# Reshaping a nanobody against a YgiT-type zinc finger protein

The target is a YgiT-type zinc finger protein from Paenibacillus, possibly just one domain of it: MNEADKQELINLCLRLPCSECGKHEYEYAELDKVETINGKQITIPNVPMIRCKHCNAEGYPSFTYDYIDEYKANISH

The starting nanobody, numbered sequentially along its chain, was: EVQLVESGGGVVQPGGSLRLSCVASRIISRLDLVAWYRQTPGNQRDWLATILSRGLGMYADSVKGRFTVSRDNAKNTVYLQMNSLRPEDTALYYCRDIDYDYWGQGTLVTVSS

Backbone model:
Amino acid sequence: MNEADKQELINLCLRLPCSECGKHEYEYAELDKVETINGKQITIPNVPMIRCKHCNAEGYPSFTYDYIDEYKANISH
Amino acid sequence: EVQLVESGGGVVQPGGSLRLSCVASRIISRLDLVAWYRQTPGNQRDWLATILSRGLGMYADSVKGRFTVSRDNAKNTVYLQMNSLRPEDTALYYCRDIDYDYWGQGTLVTVSS
Repeated sequence: MNEADKQELINLCLRLPCSECGKHEYEYAELDKVETINGKQITIPNVPMIRCKHCNAEGYPSFTYDYIDEYKANISH
Repeated sequence: EVQLVESGGGVVQPGGSLRLSCVASRIISRLDLVAWYRQTPGNQRDWLATILSRGLGMYADSVKGRFTVSRDNAKNTVYLQMNSLRPEDTALYYCRDIDYDYWGQGTLVTVSS
């Protein structure tokens, strides 16, 4: 996915009402995320996400899977 | 009068996959903004994913990397592809048209060894 497509998707996500509280308080963020792989915890930095400022509900744009997979591939082995 | 119809639920082993489908009962629903939810007994419905267009979407943390939404515009059908299923994914799964607030009756997914 190119950068223009990512920005378009982010913009569409930000127009949605929050799925938990219904307020239009979504914001885009890049935050660290801890995941467990084979019983070992790793921290994936700067994970793209959508977060409600009111209730802290989180959603992840579809390109986040590509980012995570790429990060895991670079640290595998 | 207008209902969404989910299908594709069933029994699957842990680690397995299922693809759920969502269609409108009448052609007048465009299914432009569709979200998937699931519900376990005694709990409220949990949001899983929202498809926006062209297979682009937003996902809850609990399912990112395992579930994918997609659309077939020729069939006016939205899909939820579920991979790497776990016993905790056992639930009744619903689709919802966000614009018109239509819901389906749900399709049951059971993940059990």

Every structure and binding effect here was computed, and none was measured.

## 1. T50→I

With T50→I, the starting sequence, our first working design, was predicted to remain the better binder. The nanobody's T50, in the CDR2 loop, had rested against the target's L16, and the variant could not be placed reliably on the target. Isoleucine might seem a natural partner for leucine, but it is larger than threonine and lacks the hydroxyl. Either difference could have mattered.

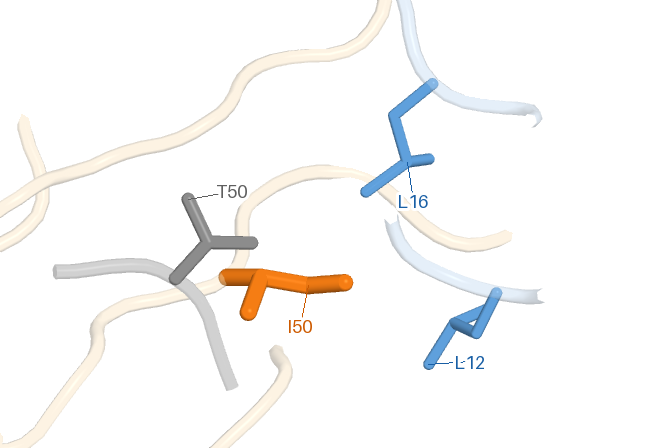
T50→I near the target's L12 and L16, with the old side chain in gray, the new one in orange and target residues in blue. Here and below, any dashes link polar atoms that lie close in one sampled model; the text goes by what most predictions agree on, which may be fewer bonds.

## 2. Y59→S

Our calculations indicated that Y59→S strongly disfavored complex formation. Y59, also in CDR2, had done two jobs: its backbone hydrogen-bonded to the backbone of the target's Y60, and its side chain lay against the target's S62 and Y65. No dependable binding arrangement emerged with serine. Since serine can make the same backbone bond, the missing ring is the likelier explanation.

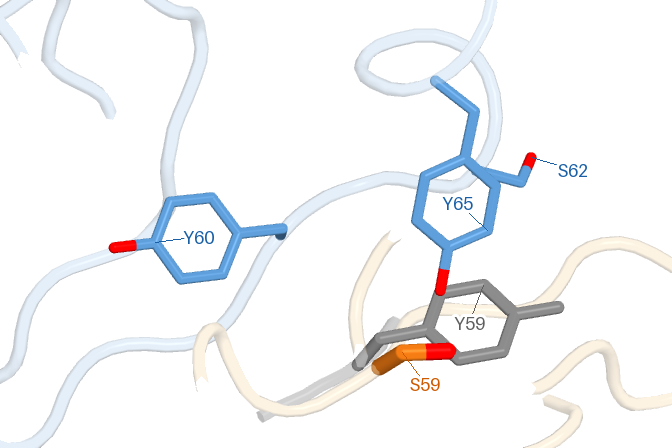
Y59→S laid onto the working design's pose, beside the target's Y60, S62 and Y65.

## 3. M58→N

After M58→N, predicted affinity fell sharply. This CDR2 methionine had reached into a largely nonpolar patch formed by the target's C13, Y26, I50, G59 and Y60, and without it the position of the nanobody became uncertain. Asparagine is shorter, and its amide is costly to bury without hydrogen-bond partners, so it probably made a poor filling for that space.

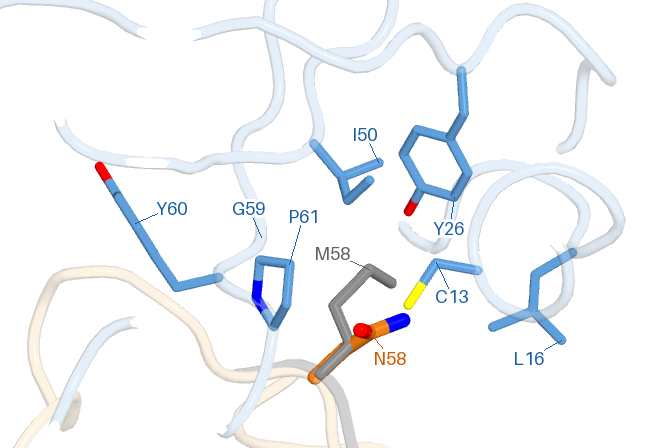
M58→N laid onto the working design's pose, among target residues including C13, Y26, I50 and Y60.

## 4. G57→W

With G57→W, the nanobody likely ranked below the working design as a binder. G57 in CDR2 had formed a backbone-to-backbone hydrogen bond with the target's S62, while the variant had no well-defined pose. Glycine lets two chains approach closely and tolerates backbone angles that other residues resist. Tryptophan may have interfered with either property.

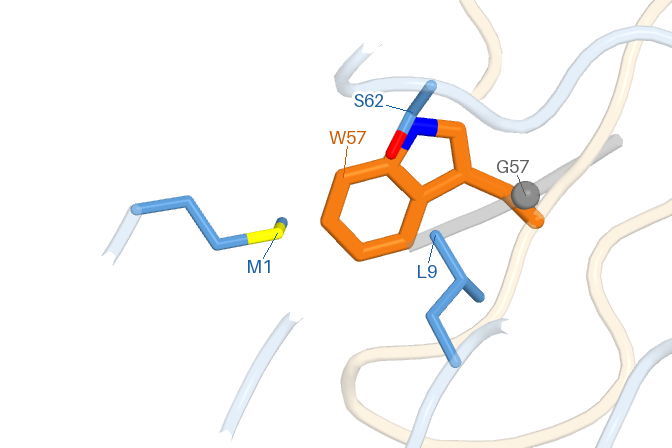
G57→W laid onto the working design's pose, near the target's M1, L9 and S62.

## 5. G57→F and Y59→M

On this prediction, G57→F with Y59→M made binding weaker. The two positions had supplied neighboring backbone bonds, to the target's S62 and Y60, and the new complex was too uncertain to show whether either survived. Phenylalanine added bulk where there had been no side chain, and methionine replaced the flat ring beside the target's Y65. Either could have been responsible.

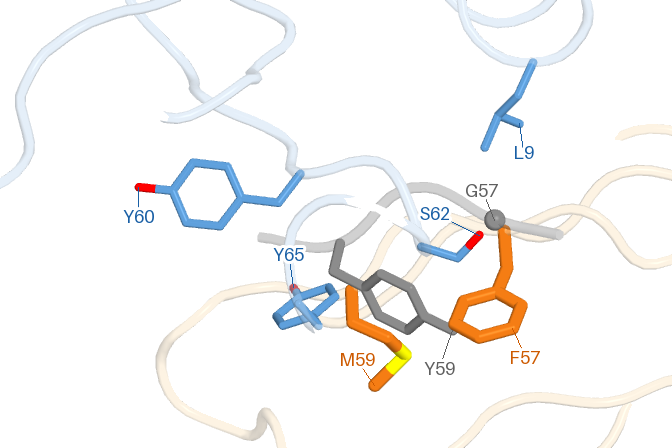
G57→F and Y59→M with the target's L9, Y60, S62 and Y65.

## 6. R54→N and Y59→W

The form carrying R54→N and Y59→W was expected to grip the target less tightly. R54 in CDR2 had made a salt bridge with the target's helical E8, which neutral asparagine cannot reproduce. Tryptophan kept position 59 aromatic but offered a larger, differently shaped ring to the target's S62 and Y65. With two changes and no trustworthy pose, the cost could not be divided between them.

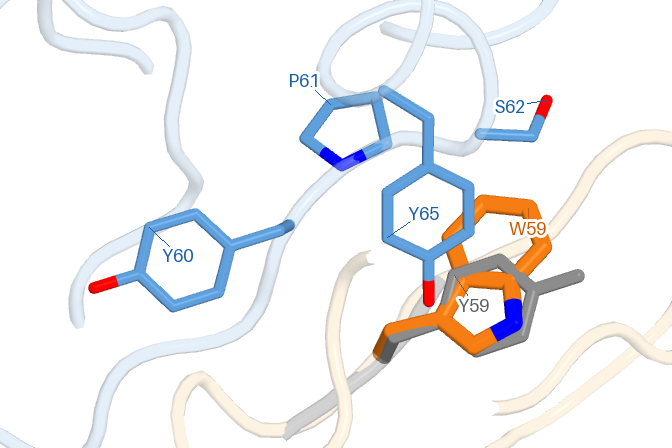
Y59→W laid onto the working design's pose, beside the target's Y60, P61, S62 and Y65.

## 7. L52→R and G57→E

Making L52→R and G57→E left the working design far ahead in predicted binding. L52 in CDR2 had nestled against the target's L9, L12, C13 and L16, a greasy stretch along one side of a helix. Arginine brought a charge to that surface, while glutamate added both charge and bulk at the backbone contact with the target's S62. Both were plausible liabilities, and the variant found no convincing placement.

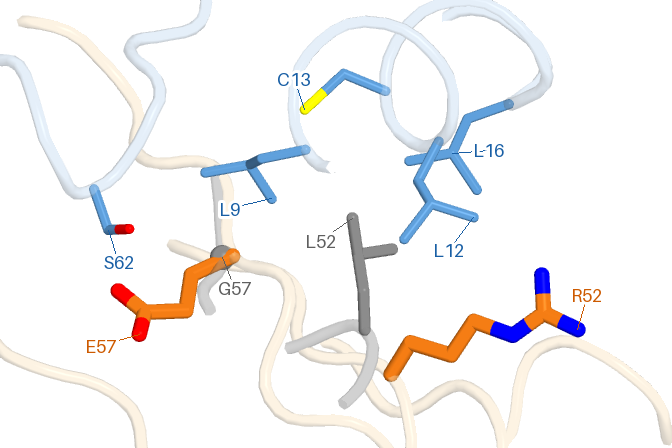
L52→R and G57→E laid onto the working design's pose, with the target's L9, L12, C13, L16 and S62.

## 8. R54→K and G57→S

The calculations suggested that R54→K with G57→S disfavored binding. These were mild substitutions: lysine kept the positive charge that had paired with the target's E8, and serine added only a small side chain near the target's S62. Even so, the pose was unresolved. Every variant replacing G57 had now fallen behind, which hinted at a need for glycine, though here the loss of arginine's broad charged tip could also have counted.

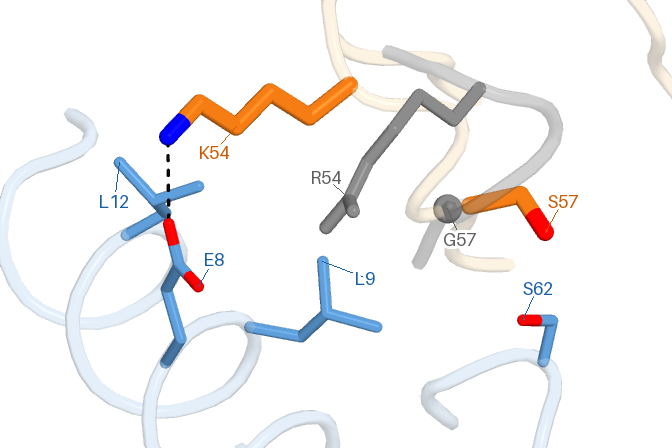
R54→K and G57→S near the target's E8, L9, L12 and S62.

## 9. Y59→E

With Y59→E, affinity for the target probably decreased. Glutamate put a flexible, negatively charged side chain where a ring had met the target's S62 and Y65, and no reliable complex was obtained. The setback was smaller than with serine, for reasons the contacts did not reveal. Both single changes suggested that the backbone bond to the target's Y60 needed support from a well-fitting side chain.

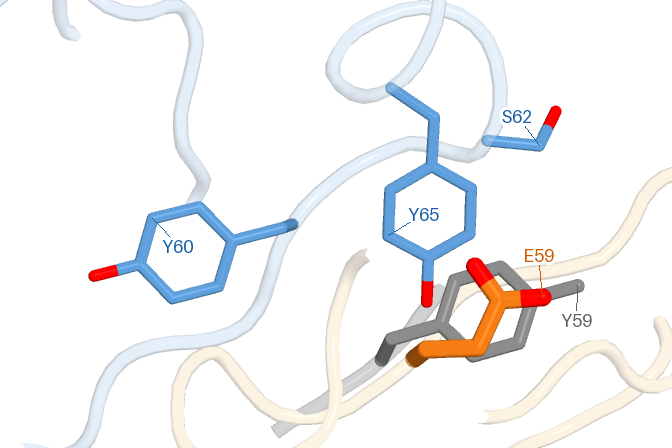
Y59→E laid onto the working design's pose, next to the target's Y60, S62 and Y65.

## 10. L52→F

L52→F lifted the nanobody above the working design in predicted binding. Phenylalanine touched the same target residues as leucine had: L9, L12, C13 and L16. Its broader nonpolar face probably covered that helix more fully. Nearby, the nanobody's R54 also came to lie against the target's E8, its salt-bridge partner. This variant became the working design.

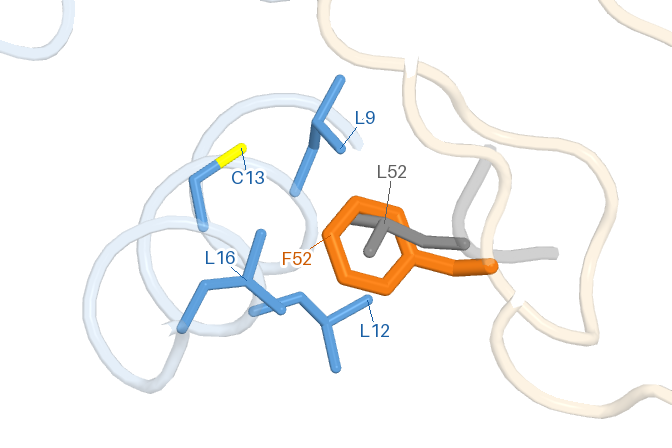
L52→F against the target's L9, L12, C13 and L16.

## 11. D32→P and M58→F

Together, D32→P and M58→F were predicted to weaken binding. Position 32, in CDR1, had no steady contact with the target before or after. F58 kept methionine's contacts in the working design, with the target's C13, I50, G59 and Y60, and added L16 and Y26. However, the pose shifted, and the nanobody's framework residue W47 lost touch with the target's G59.

Proline restricts the backbone and might have distorted CDR1, or the new ring might have displaced the nanobody. This variant alone could not distinguish the two, and neither change was kept.

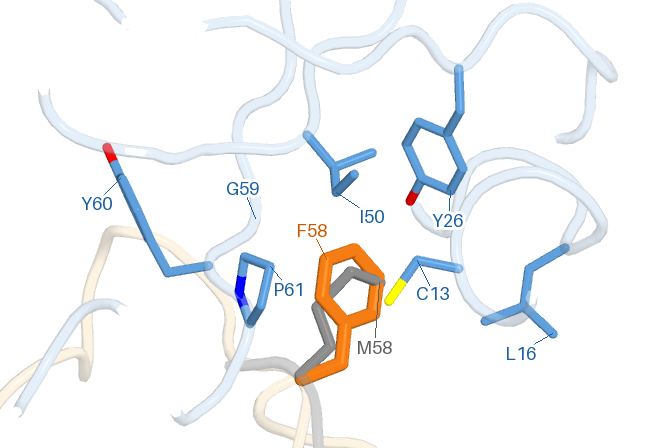
M58→F among target residues including C13, L16, Y26, I50 and Y60.

## 12. F52→Y

The F52→Y form was expected to hold the target far less tightly. Phenylalanine had sat against the target's L9, L12, C13 and L16, whereas tyrosine left the complex poorly defined. The only difference was a hydroxyl. It may have clashed with the helix or been shielded from water without a partner, suggesting that this site wanted a wholly nonpolar side chain.

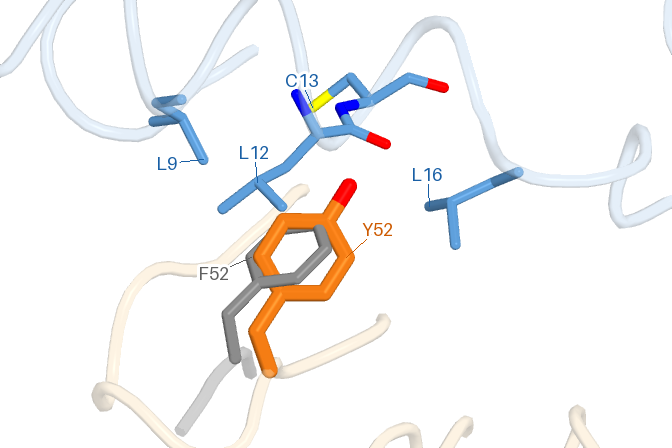
F52→Y beside the target's L9, L12, C13 and L16.

## 13. I28→T and M58→F

With I28→T and M58→F, the variant was predicted to outperform the working design by a wide margin. F58 retained the contacts with the target's C13, I50, G59 and Y60 and added L16, Y26 and P61. The ring thus spanned the helix and the neighboring strands, plausibly filling the space better than methionine. Position 28, in CDR1, made no lasting target contact as either residue.

The contrast with variant 11 suggested that proline had been the trouble there. Still, M58→F was never tried alone, and an indirect benefit from T28 remained possible. Both changes joined F52 in the working design.

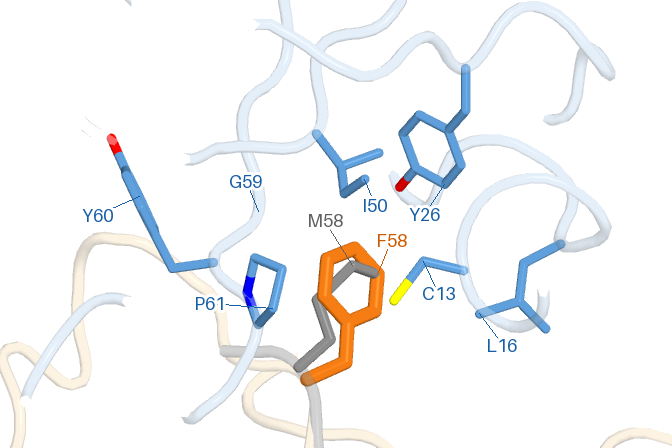
M58→F with target residues including C13, L16, Y26, I50, Y60 and P61.

## 14. L56→M and Y59→H

Our calculations indicated that L56→M with Y59→H heavily disfavored the complex. L56 in CDR2 had touched the target's L9, and the longer methionine reached M1 and E8 as well. Histidine kept the backbone bond to the target's Y60 and the contact with Y65, but its smaller ring lost S62.

Elsewhere, the nanobody's L33 parted from the target's L16, and its W47 from G59. Its D61 gave up a salt bridge with the target's K33 while gaining contact and a backbone bond with E58, and its G65 gained a backbone bond to the target's Y65. The new contacts apparently did not compensate for those lost, though neither change could be singled out as the cause.

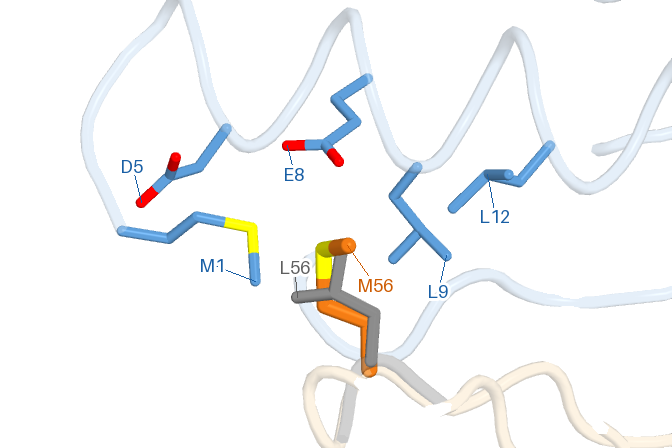
L56→M near the target's M1, D5, E8, L9 and L12.

## 15. F52→Y

When F52→Y was tried with T28 and F58 in place, predicted affinity dropped steeply. The contacts with the target's L9, L12, C13 and L16 again gave way to an uncertain pose. Seeing this in two backgrounds strengthened the inference that the helix face had no suitable place for the hydroxyl.

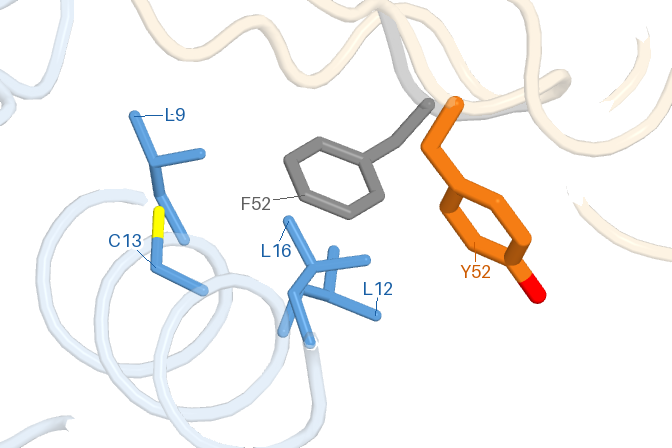
F52→Y laid onto the working design's pose, against the target's L9, L12, C13 and L16.

## 16. F52→I and L56→I

With F52→I and L56→I, the nanobody likely ranked far below the working design. Both positions had touched the target's L9, with F52 also covering L12, C13 and L16, and the variant could not be positioned with any certainty. Isoleucine is nonpolar, but it branches next to the backbone and offers less surface than phenylalanine. Shape therefore seemed to matter along with greasiness, at one position or both.

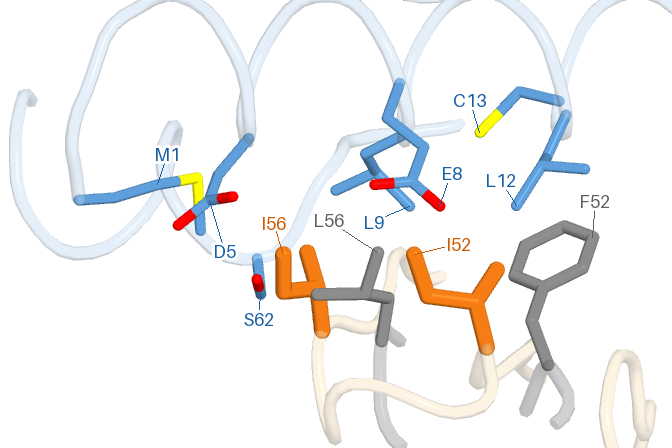
F52→I and L56→I among target residues including M1, L9, L12, C13 and L16.

## 17. F52→L and F58→Y

On this prediction, F52→L with F58→Y made binding much weaker, and no clear pose remained. Returning to leucine undid the earlier gain against the target's helix. Tyrosine added a hydroxyl where F58 had been surrounded by target residues including C13, L16, Y26 and I50. Because leucine had supported a defined complex in the starting design, the hydroxyl was a reasonable suspect, but it was not tested separately.

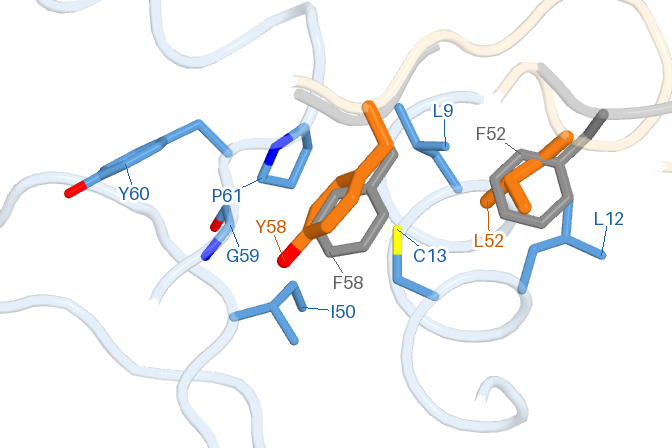
F52→L and F58→Y laid onto the working design's pose, with target residues including L9, L12, C13, I50 and Y60.

## 18. F58→S

The F58→S form was computed to have a much looser grip on the target. Phenylalanine had contacted the target's C13, L16, Y26, I50, G59, Y60 and P61, and serine yielded no credible complex. Like asparagine earlier, it was probably too small and too polar to fill this space.

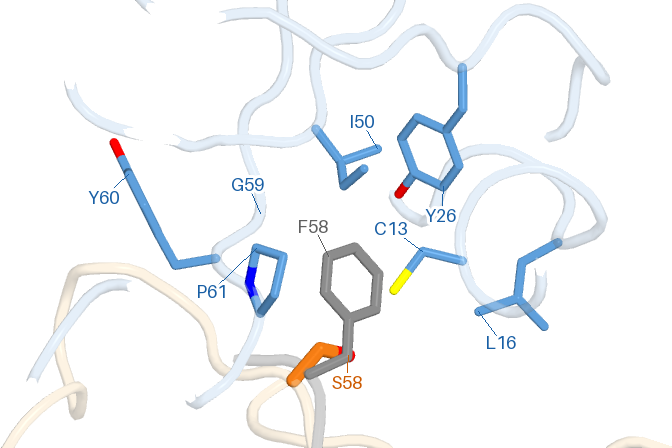
F58→S laid onto the working design's pose, among target residues including C13, L16, Y26, I50 and Y60.

## What this target wants from a binder

The best design overall was variant 13, carrying I28→T, L52→F and M58→F. It was predicted to bind far better than the start, with a confidently modelled interface.

Its sequence was: EVQLVESGGGVVQPGGSLRLSCVASRITSRLDLVAWYRQTPGNQRDWLATIFSRGLGFYADSVKGRFTVSRDNAKNTVYLQMNSLRPEDTALYYCRDIDYDYWGQGTLVTVSS

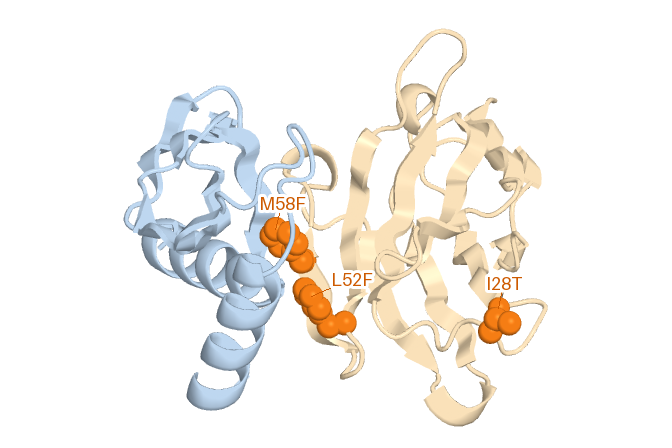
The whole final complex, with the target in pale blue, the nanobody in pale orange and the side chains that differ from the start as orange spheres.

The predictions favored an interface carried by CDR2, with large nonpolar side chains at nanobody positions 52 and 58. Phenylalanine at 52 covered the target's L9, L12, C13 and L16, the only gain traced to a single change. Phenylalanine at 58 bridged that helix and the strands bearing Y26, I50 and Y60, although its gain came together with T28.

They also favored keeping the nanobody's G57 and Y59, whose backbones bonded to the target's S62 and Y60, with the tyrosine ring against the target's Y65. T50 was preferred to isoleucine. R54, which ended up paired with the target's D5 and E8, and L56, against the target's L9, were only changed in pairs, so the case for them was less direct.

Around this core, the nanobody's L33 met the target's L16, its W47 met S19 and G59, and its D61 formed a salt bridge with K33. Its K64 also sat close to the target's K33, a pairing of like charges that went untested.

The predictions argued against a hydroxyl on the ring at 52, small polar residues at 58, a side chain at 57 and replacing the tyrosine at 59. Extra contacts alone were no guarantee: the designs with better predicted binding enlarged the nonpolar core while preserving the backbone bonds and surrounding packing.